# Reviewing a minibinder against a DUF4326 domain-containing protein

This site on a DUF4326 domain-containing protein from a Nitrospinota bacterium poses a mixed chemical problem. Acidic side chains, aromatic rings and a glycine-rich loop share one surface, so a binder must cover nonpolar groups while compensating polar ones for the water they lose.

Target sequence: MDTTVVNLNDYLEEQGSGFLVRIDRMTKWGNPFRIGQDGDRDAVIEKYRRWLWKKIRNEEVDLYQLADLQGCDLGCHCHPLPCHGDVLARAAEWAARYLDGMPKEVGRGELGYALPEFNHPLA

Starting binder, 69 residues: MSKEELEKRVFKIAARIFGERLLSSRVRYHTKREIRIFFENYSLDELMRILPSDAAMERYLDSLIRRFQ

Co-folded model of the target and the binder:
């Protein structure tokens, strides 16, 4: 089951995976950076990526909560435009693989883990 | 019915149970992971014998959830 970003405005719960998780600004997964105030769309997405991965590296994110997003429909208001949901989906996939004990490489992942900064800055 | 349709049905029932019981992220993660492994390792014919009804799916999910609580 793939992790997908969906638009809450046209999401039909009966047609989805059965696991909708809101990722808008009313939730812990929301992007705290605002278009205009913090840059354009691409800039705020990049700020979100750096912010999320900093929290992951600092162990400020419950990895089970992040991994639990894997295979869910991640609900936002911007899809199909690029948004922080794309970053979050990639991080959730990474977290699921990390907890599954599937090492990618021997480097920072030599302990049977793929460390956050190791092979994908957006992971 | 395809294997993918059967798996999707099991996950929909799991989502209902997860919400009804307010299960932790750890229990939900491990339960969903075991479902995927189960579906990867068995054929559709085997899965239909083990999970012939929604009631059977619920019993299966209940047993998985108990393993991780």
């Amino acid at each position: 089951m793939d992790t997908t970003v969906v638009n809450l405005n046209d999401y039909l719960e009966e047609q989805g995976s059965g696991f909708l998780v809101r990722i808008d600004r009313m939730t812990k997964w929301g992007n705290p950076f605002r278009i205009g105030q913090d840059g354009d769309r691409d800039a705020v997405i990049e700020k979100y990526r750096r912010w999320l991965w900093k929290k992951i590296r600092n162990e400020e994110v419950d990895l089970y909560q992040l991994a639990d997003l894997q295979g869910c429909d991640l609900g936002c208001h911007c899809h199909p435009l690029p948004c922080h949901g794309d970053v979050l989906a990639r991080a959730a996939e990474w977290a699921a693989r990390y907890l599954d004990g599937m090492p990618k490489e021997v480097g920072r992942g030599e302990l049977g883990y793929a460390l956050p900064e190791f092979n994908h800055p957006l992971a | 019915m395809s294997k993918e349709e059967l798996e999707k049905r099991v996950f929909k029932i799991a989502a209902r149970i997860f919400g009804e019981r307010l299960l932790s992220s750890r229990v939900r993660y491990h339960t969903k992971r075991e479902i995927r492994i189960f579906f990867e390792n068995y054929s559709l014919d085997e899965l239909m014998r083990i999970l012939p009804s929604d009631a059977a799916m619920e019993r299966y999910l209940d047993s998985l959830i108990r393993r991780f609580q």

None of these binders has been made or assayed, and all structures and outcomes are computed.

Initially, binder helix 1 lies against target M1, G16 and F19, while helix 2 reaches target residues including Y64, D68 and D100. Each design makes substitutions in the reference, the best binder so far, and they carry forward only if the design ranks higher.

## 1. K8L, R33K, R36Q

With K8L, R33K and R36Q, the design ranks about level with the start. Binder K8 only grazes target Q15 and G16, whereas leucine rests against S17. On helix 2, lysine at 33 preserves the salt bridge to target D100, but glutamine at 36 loses the hydrogen bond to target Q70. Small gains and losses may cancel.

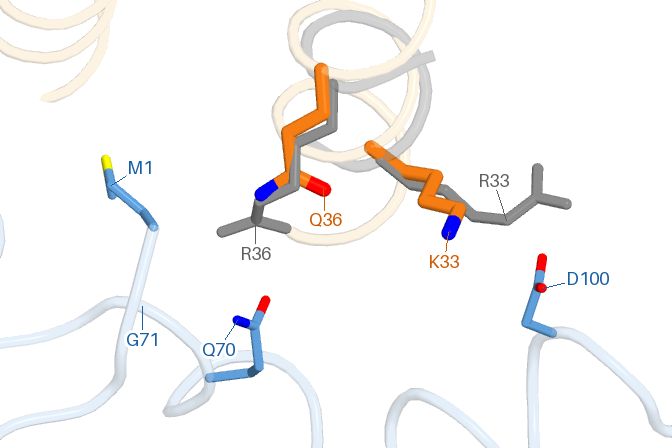
R33K and R36Q near target M1, Q70, G71 and D100, with old side chains gray, new ones orange and target residues blue. Only one of the repeated predictions is pictured each time, with dashes for its possible hydrogen bonds; the description keeps to bonds found in a majority of the models.

## 2. G19I, L23A, F38L

G19I, L23A and F38L leave predicted affinity essentially unchanged. These binder positions, in helix 1, a loop and helix 2 respectively, make no lasting target contact before or after. Binder K12 loses its hydrogen bond to the target G16 backbone, which suggests that this bond contributes little.

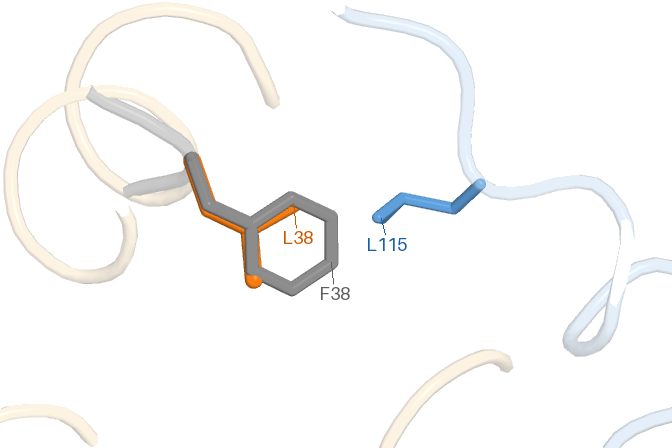
F38L and target L115, with the old binder overlaid on the new pose.

## 3. F18V, S25A, Y29G

The design carrying F18V, S25A and Y29G ranks lower. In the reference, binder F18 meets target F19, and binder S25 meets target Y64 and Q65. Binder Y29 nestles among target Y64, A67, A96 and L99 and hydrogen-bonds to the backbone of A96 and D100. The variant cannot be placed reliably. Exchanging that ring for glycine, which also destabilizes helices, is a plausible cause, though it is not isolated.

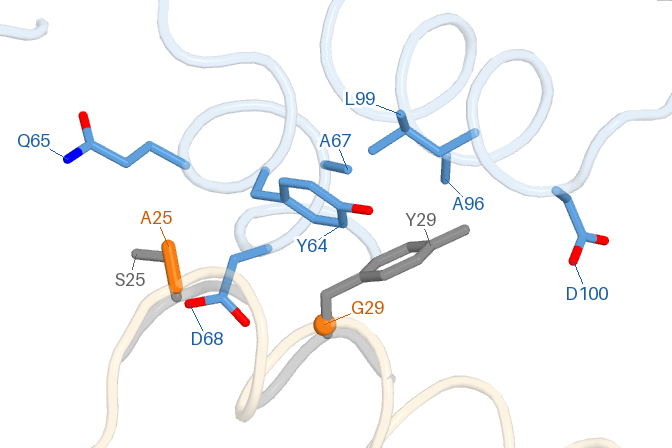
Y29G and S25A overlaid on the earlier pose, near target Y64, Q65, A67 and A96.

## 4. R28L, Y29A, K32R

R28L, Y29A and K32R weaken the modelled interaction. All sit on helix 2, where the original R28 and K32 form salt bridges with target D68. The new contacts are uncertain, but leucine cannot pair with a carboxylate and alanine cannot fill the tyrosine's space. Arginine keeps the charge at 32 in a different shape, so any of the three could contribute.

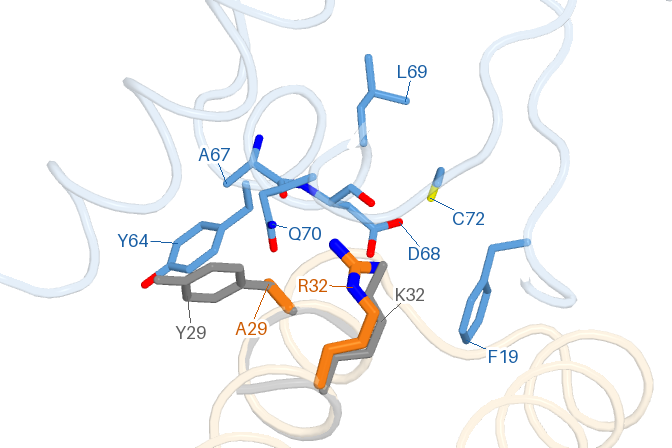
K32R and Y29A superimposed on the earlier pose, beside target F19, Y64, A67 and D68.

## 5. K12L, F18A, Y29W

After K12L, F18A and Y29W, the ranking is about the same, and the start remains the reference. The binder shifts, and its K8 gains a hydrogen bond to the target G16 backbone. Binder L12 gives up lysine's bond there and touches target G18, while alanine at 18 loses target F19. Tryptophan at 29 covers the tyrosine's patch without its hydrogen bonds, suggesting that a large ring matters more than the hydroxyl.

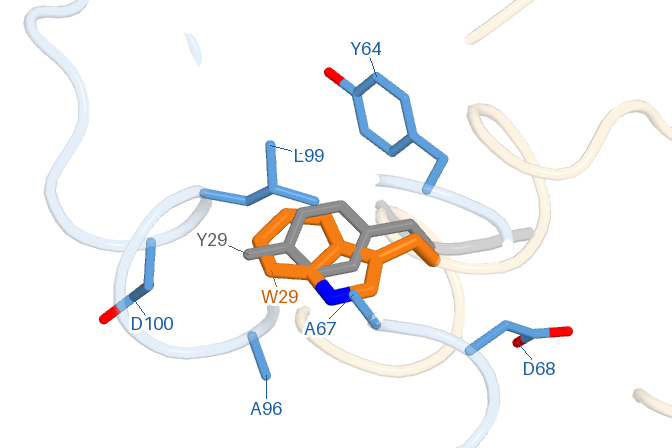
Y29W among target Y64, A67, A96, L99 and D100, with the old binder overlaid on the new pose.

## 6. F11N

F11N makes predicted affinity much higher, and this design becomes the reference. On helix 1, the phenylalanine lies against target M1 and F19. Asparagine keeps contact with F19, adds target G18 and hydrogen-bonds to the target S17 backbone. A small amide probably suits this loop because neighbouring glycines leave its backbone accessible.

The surrounding contacts change too. Binder E7, K8 and A14 now lean on target M1, G16 and F19 respectively, although binder K12 loses its hydrogen bond. Removing the bulky ring may let the helix sit more snugly.

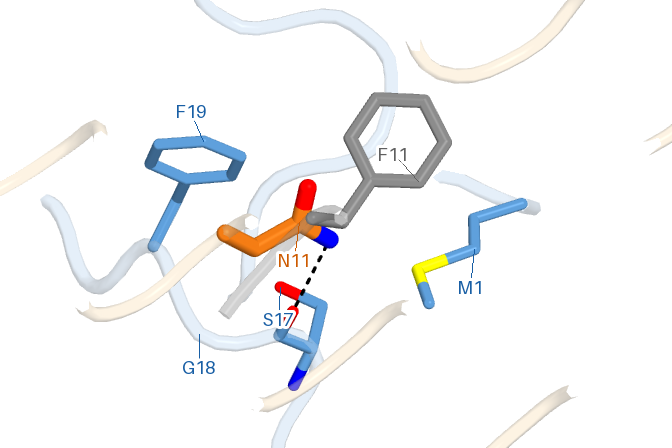
F11N beside target M1, S17, G18 and F19.

## 7. E40A

E40A has no appreciable effect on the ranking and is not kept. Neither side chain at this helix 2 position engages the target steadily, so the charge appears dispensable.

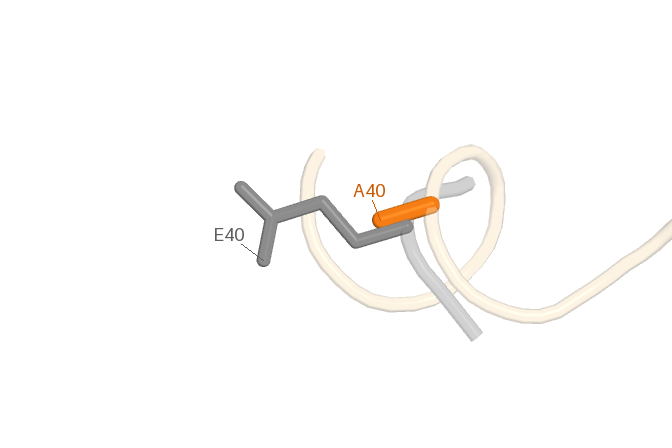
E40A, with no target residue near enough to draw.

## 8. F18I, S25G, K32Q

Combining F18I, S25G and K32Q makes the modelled interaction much weaker. Binder F18 and K32 normally both touch target F19, and the lysine also binds the carboxylate and backbone of target D68. Glutamine cannot keep that salt bridge, and glycine at 25 removes the side chain facing target Y64 and Q65. No dependable pose emerges, so the lost charge is only a suspect.

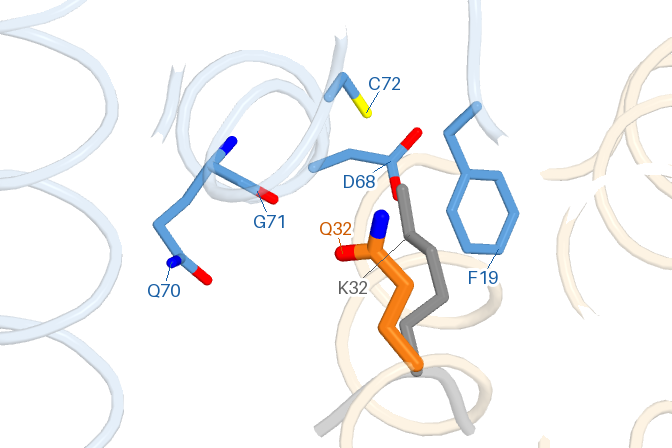
K32Q near target F19, D68, Q70, G71 and C72.

## 9. E7F, N11F, E20R

With E7F, N11F and E20R, the design ranks far lower. Binder position 7 still touches target M1, and position 20 stays out of contact. Phenylalanine at 11 forfeits the bond to target S17. The pose shifts, binder K8 and A14 lose their packing, and binder H30 loses a hydrogen bond to target Y64. Reversing the substitution of design 6 is the likeliest cause.

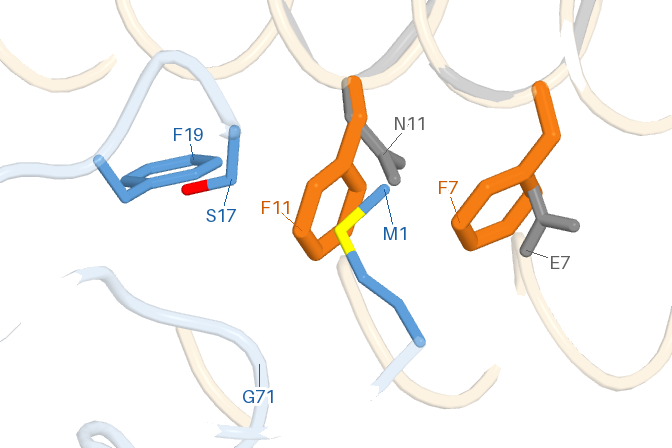
N11F and E7F near target M1, S17, F19 and G71, with the old binder overlaid on the new pose.

## 10. F18D, Y29H, K32A

Predicted affinity is much lower with F18D, Y29H and K32A. The variant's placement is unresolved, but the reference suggests several liabilities. Aspartate would bring a charge beside target F19, histidine would cover less of the patch around target Y64 and A96, and alanine cannot form the salt bridge to target D68.

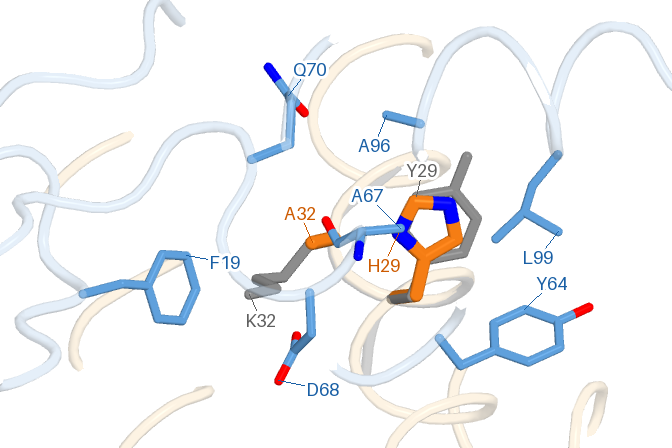
Y29H and K32A overlaid on the earlier pose, near target F19, Y64, D68 and A96.

## 11. K8L, N11F, S25A

K8L, N11F and S25A together rank lower. Alanine at 25 keeps serine's contacts with target Y64 and Q65, and leucine at 8 trades target Q15 and G16 for S17. Phenylalanine at 11 again lacks asparagine's backbone bond, probably the main cost. In the shifted pose, binder E7 and A14 disengage, while binder K12 picks up target G18 and the target E14 backbone.

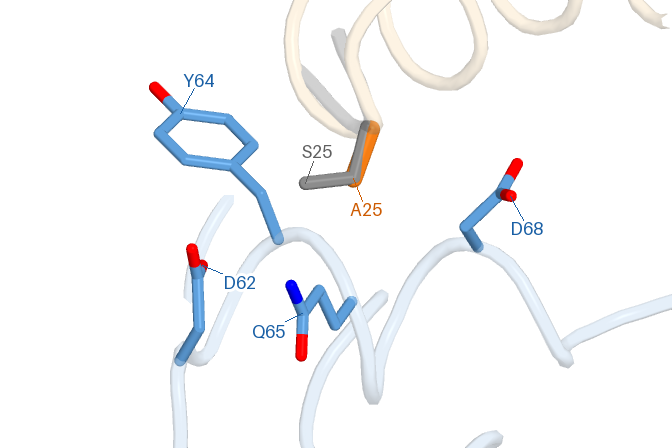
S25A beside target D62, Y64, Q65 and D68.

## 12. E20R

E20R alone leaves the modelled interaction about as strong as before and is not carried forward. This helix 1 position has no stable target contact with either charge, making it an unlikely cause of the drop in design 9.

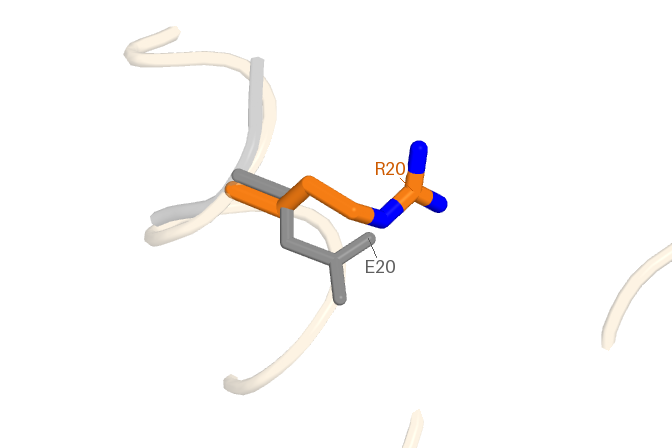
E20R, with no target residue within drawing range.

## 13. N11F, G19K, A55E

N11F, G19K and A55E give a much lower predicted affinity. Binder positions 19 and 55, on helices 1 and 4, remain off the interface. Phenylalanine at 11 returns to target M1 and F19 without the S17 bond, and the packing of binder E7, K8 and A14 disappears. A new bond from binder K12 to the target E13 backbone evidently fails to compensate.

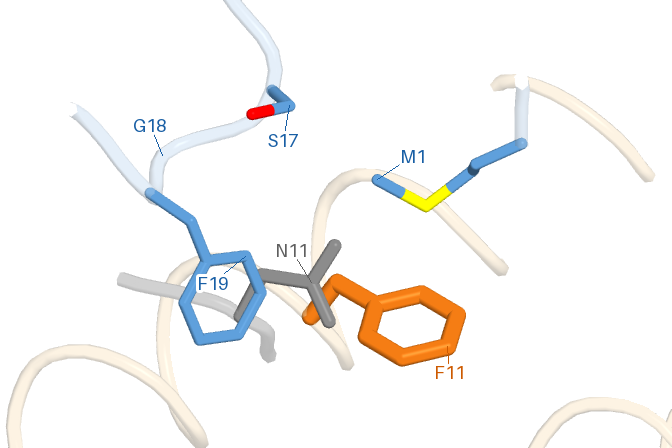
N11F beside target M1, S17, G18 and F19.

## 14. K32E

The single substitution K32E ranks far lower. Lysine lays its hydrocarbon stem against target F19 and offers its ammonium group to the side chain and backbone of target D68. Glutamate would instead put like charges together. Repulsion is an inference, since the variant has no trustworthy pose, but the loss belongs to this substitution alone.

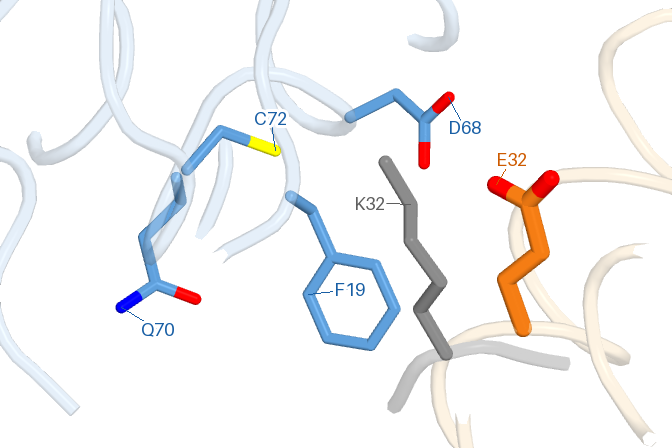
K32E near target F19, D68, Q70 and C72.

## 15. K8L, L47A, M48R

With K8L, L47A and M48R, the modelled interaction gets stronger, and all three enter the reference. Position 8 exchanges a hydrogen bond to the target Q15 backbone and contact with G16 for leucine packing against target E14 and S17. Binder E7 loses target M1.

Positions 47 and 48 on helix 3 make no steady target contact, so leucine at 8 is the most visible explanation. However, designs 1 and 11 contain it without a net gain, and indirect effects from helix 3 remain possible.

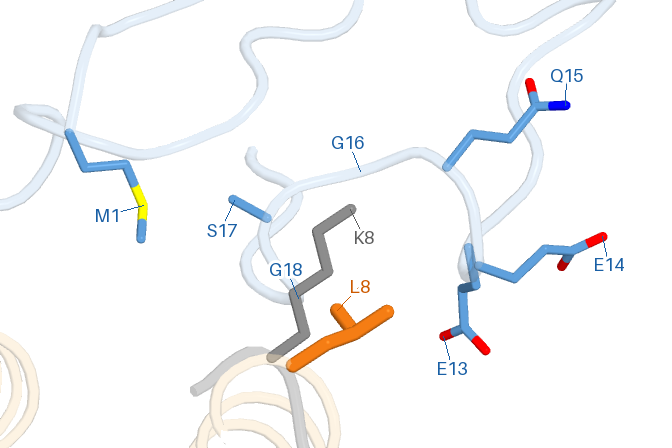
K8L alongside target M1 and the stretch from E13 to G18.

## 16. H30L, R36Q, F38L

H30L, R36Q and F38L rank higher, giving a new reference. Binder R36 by now only brushes target M1 and Q70, whereas glutamine rests on M1 and hydrogen-bonds to Q70. Binder E7 also regains target M1. Leucine at 30 abandons histidine's packing and hydrogen bond with target Y64, and position 38 stays out of contact. Glutamine may drive the gain, but it makes no such bond in design 1, so its value probably depends on its surroundings.

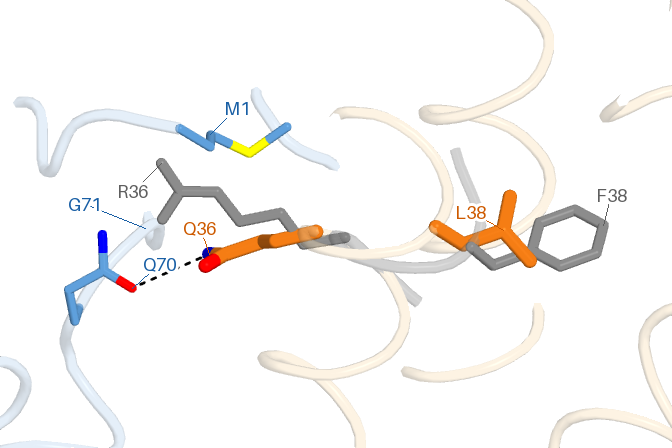
R36Q and F38L with target M1, Q70 and G71.

## 17. E7D, L8M, R33A

E7D, L8M and R33A lower predicted affinity sharply, so the reference stands. There, binder E7 meets target M1, binder L8 meets target E14 and S17, and binder R33 scarcely reaches target D100. The variant cannot be positioned with confidence, and these modest contacts do not readily explain so large a loss.

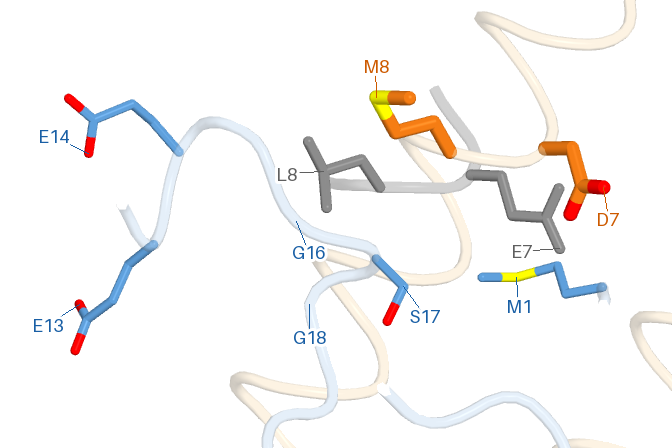
L8M and E7D near target M1, E13, E14, G16, S17 and G18.

## What the target asks of a binder

The best design overall is design 16, which ranks far higher than the start and carries K8L, F11N, H30L, R36Q, F38L, L47A and M48R. Its interface is predicted with confidence.

Final sequence: MSKEELELRVNKIAARIFGERLLSSRVRYLTKREIQILFENYSLDEARRILPSDAAMERYLDSLIRRFQ

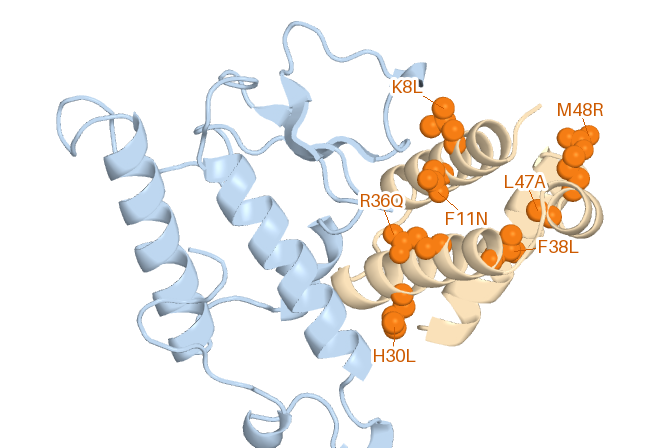
The whole final complex, with the target pale blue, the binder pale orange and side chains that differ from the start as orange spheres.

The predictions most clearly favor a small amide at binder position 11, where asparagine bonds to the target S17 backbone, and a positive side chain at 32, where lysine pairs with target D68. Single substitutions support both. Combined substitutions point to a large aromatic at 29, tyrosine or tryptophan, against target Y64, A67 and A96.

Around this core, the favored model covers target F19 with nonpolar binder residues A14, A15 and F18, and pairs binder R28 with target D68. Leucine at 8 and glutamine at 36 appear useful in this setting, though neither is tested alone.

The predictions argue against phenylalanine at 11 and a negative charge at 32. Less directly, they disfavor neutral residues at 32 and smaller side chains at 29. Changing the charge at 20 or 40, away from the interface, offers no expected benefit.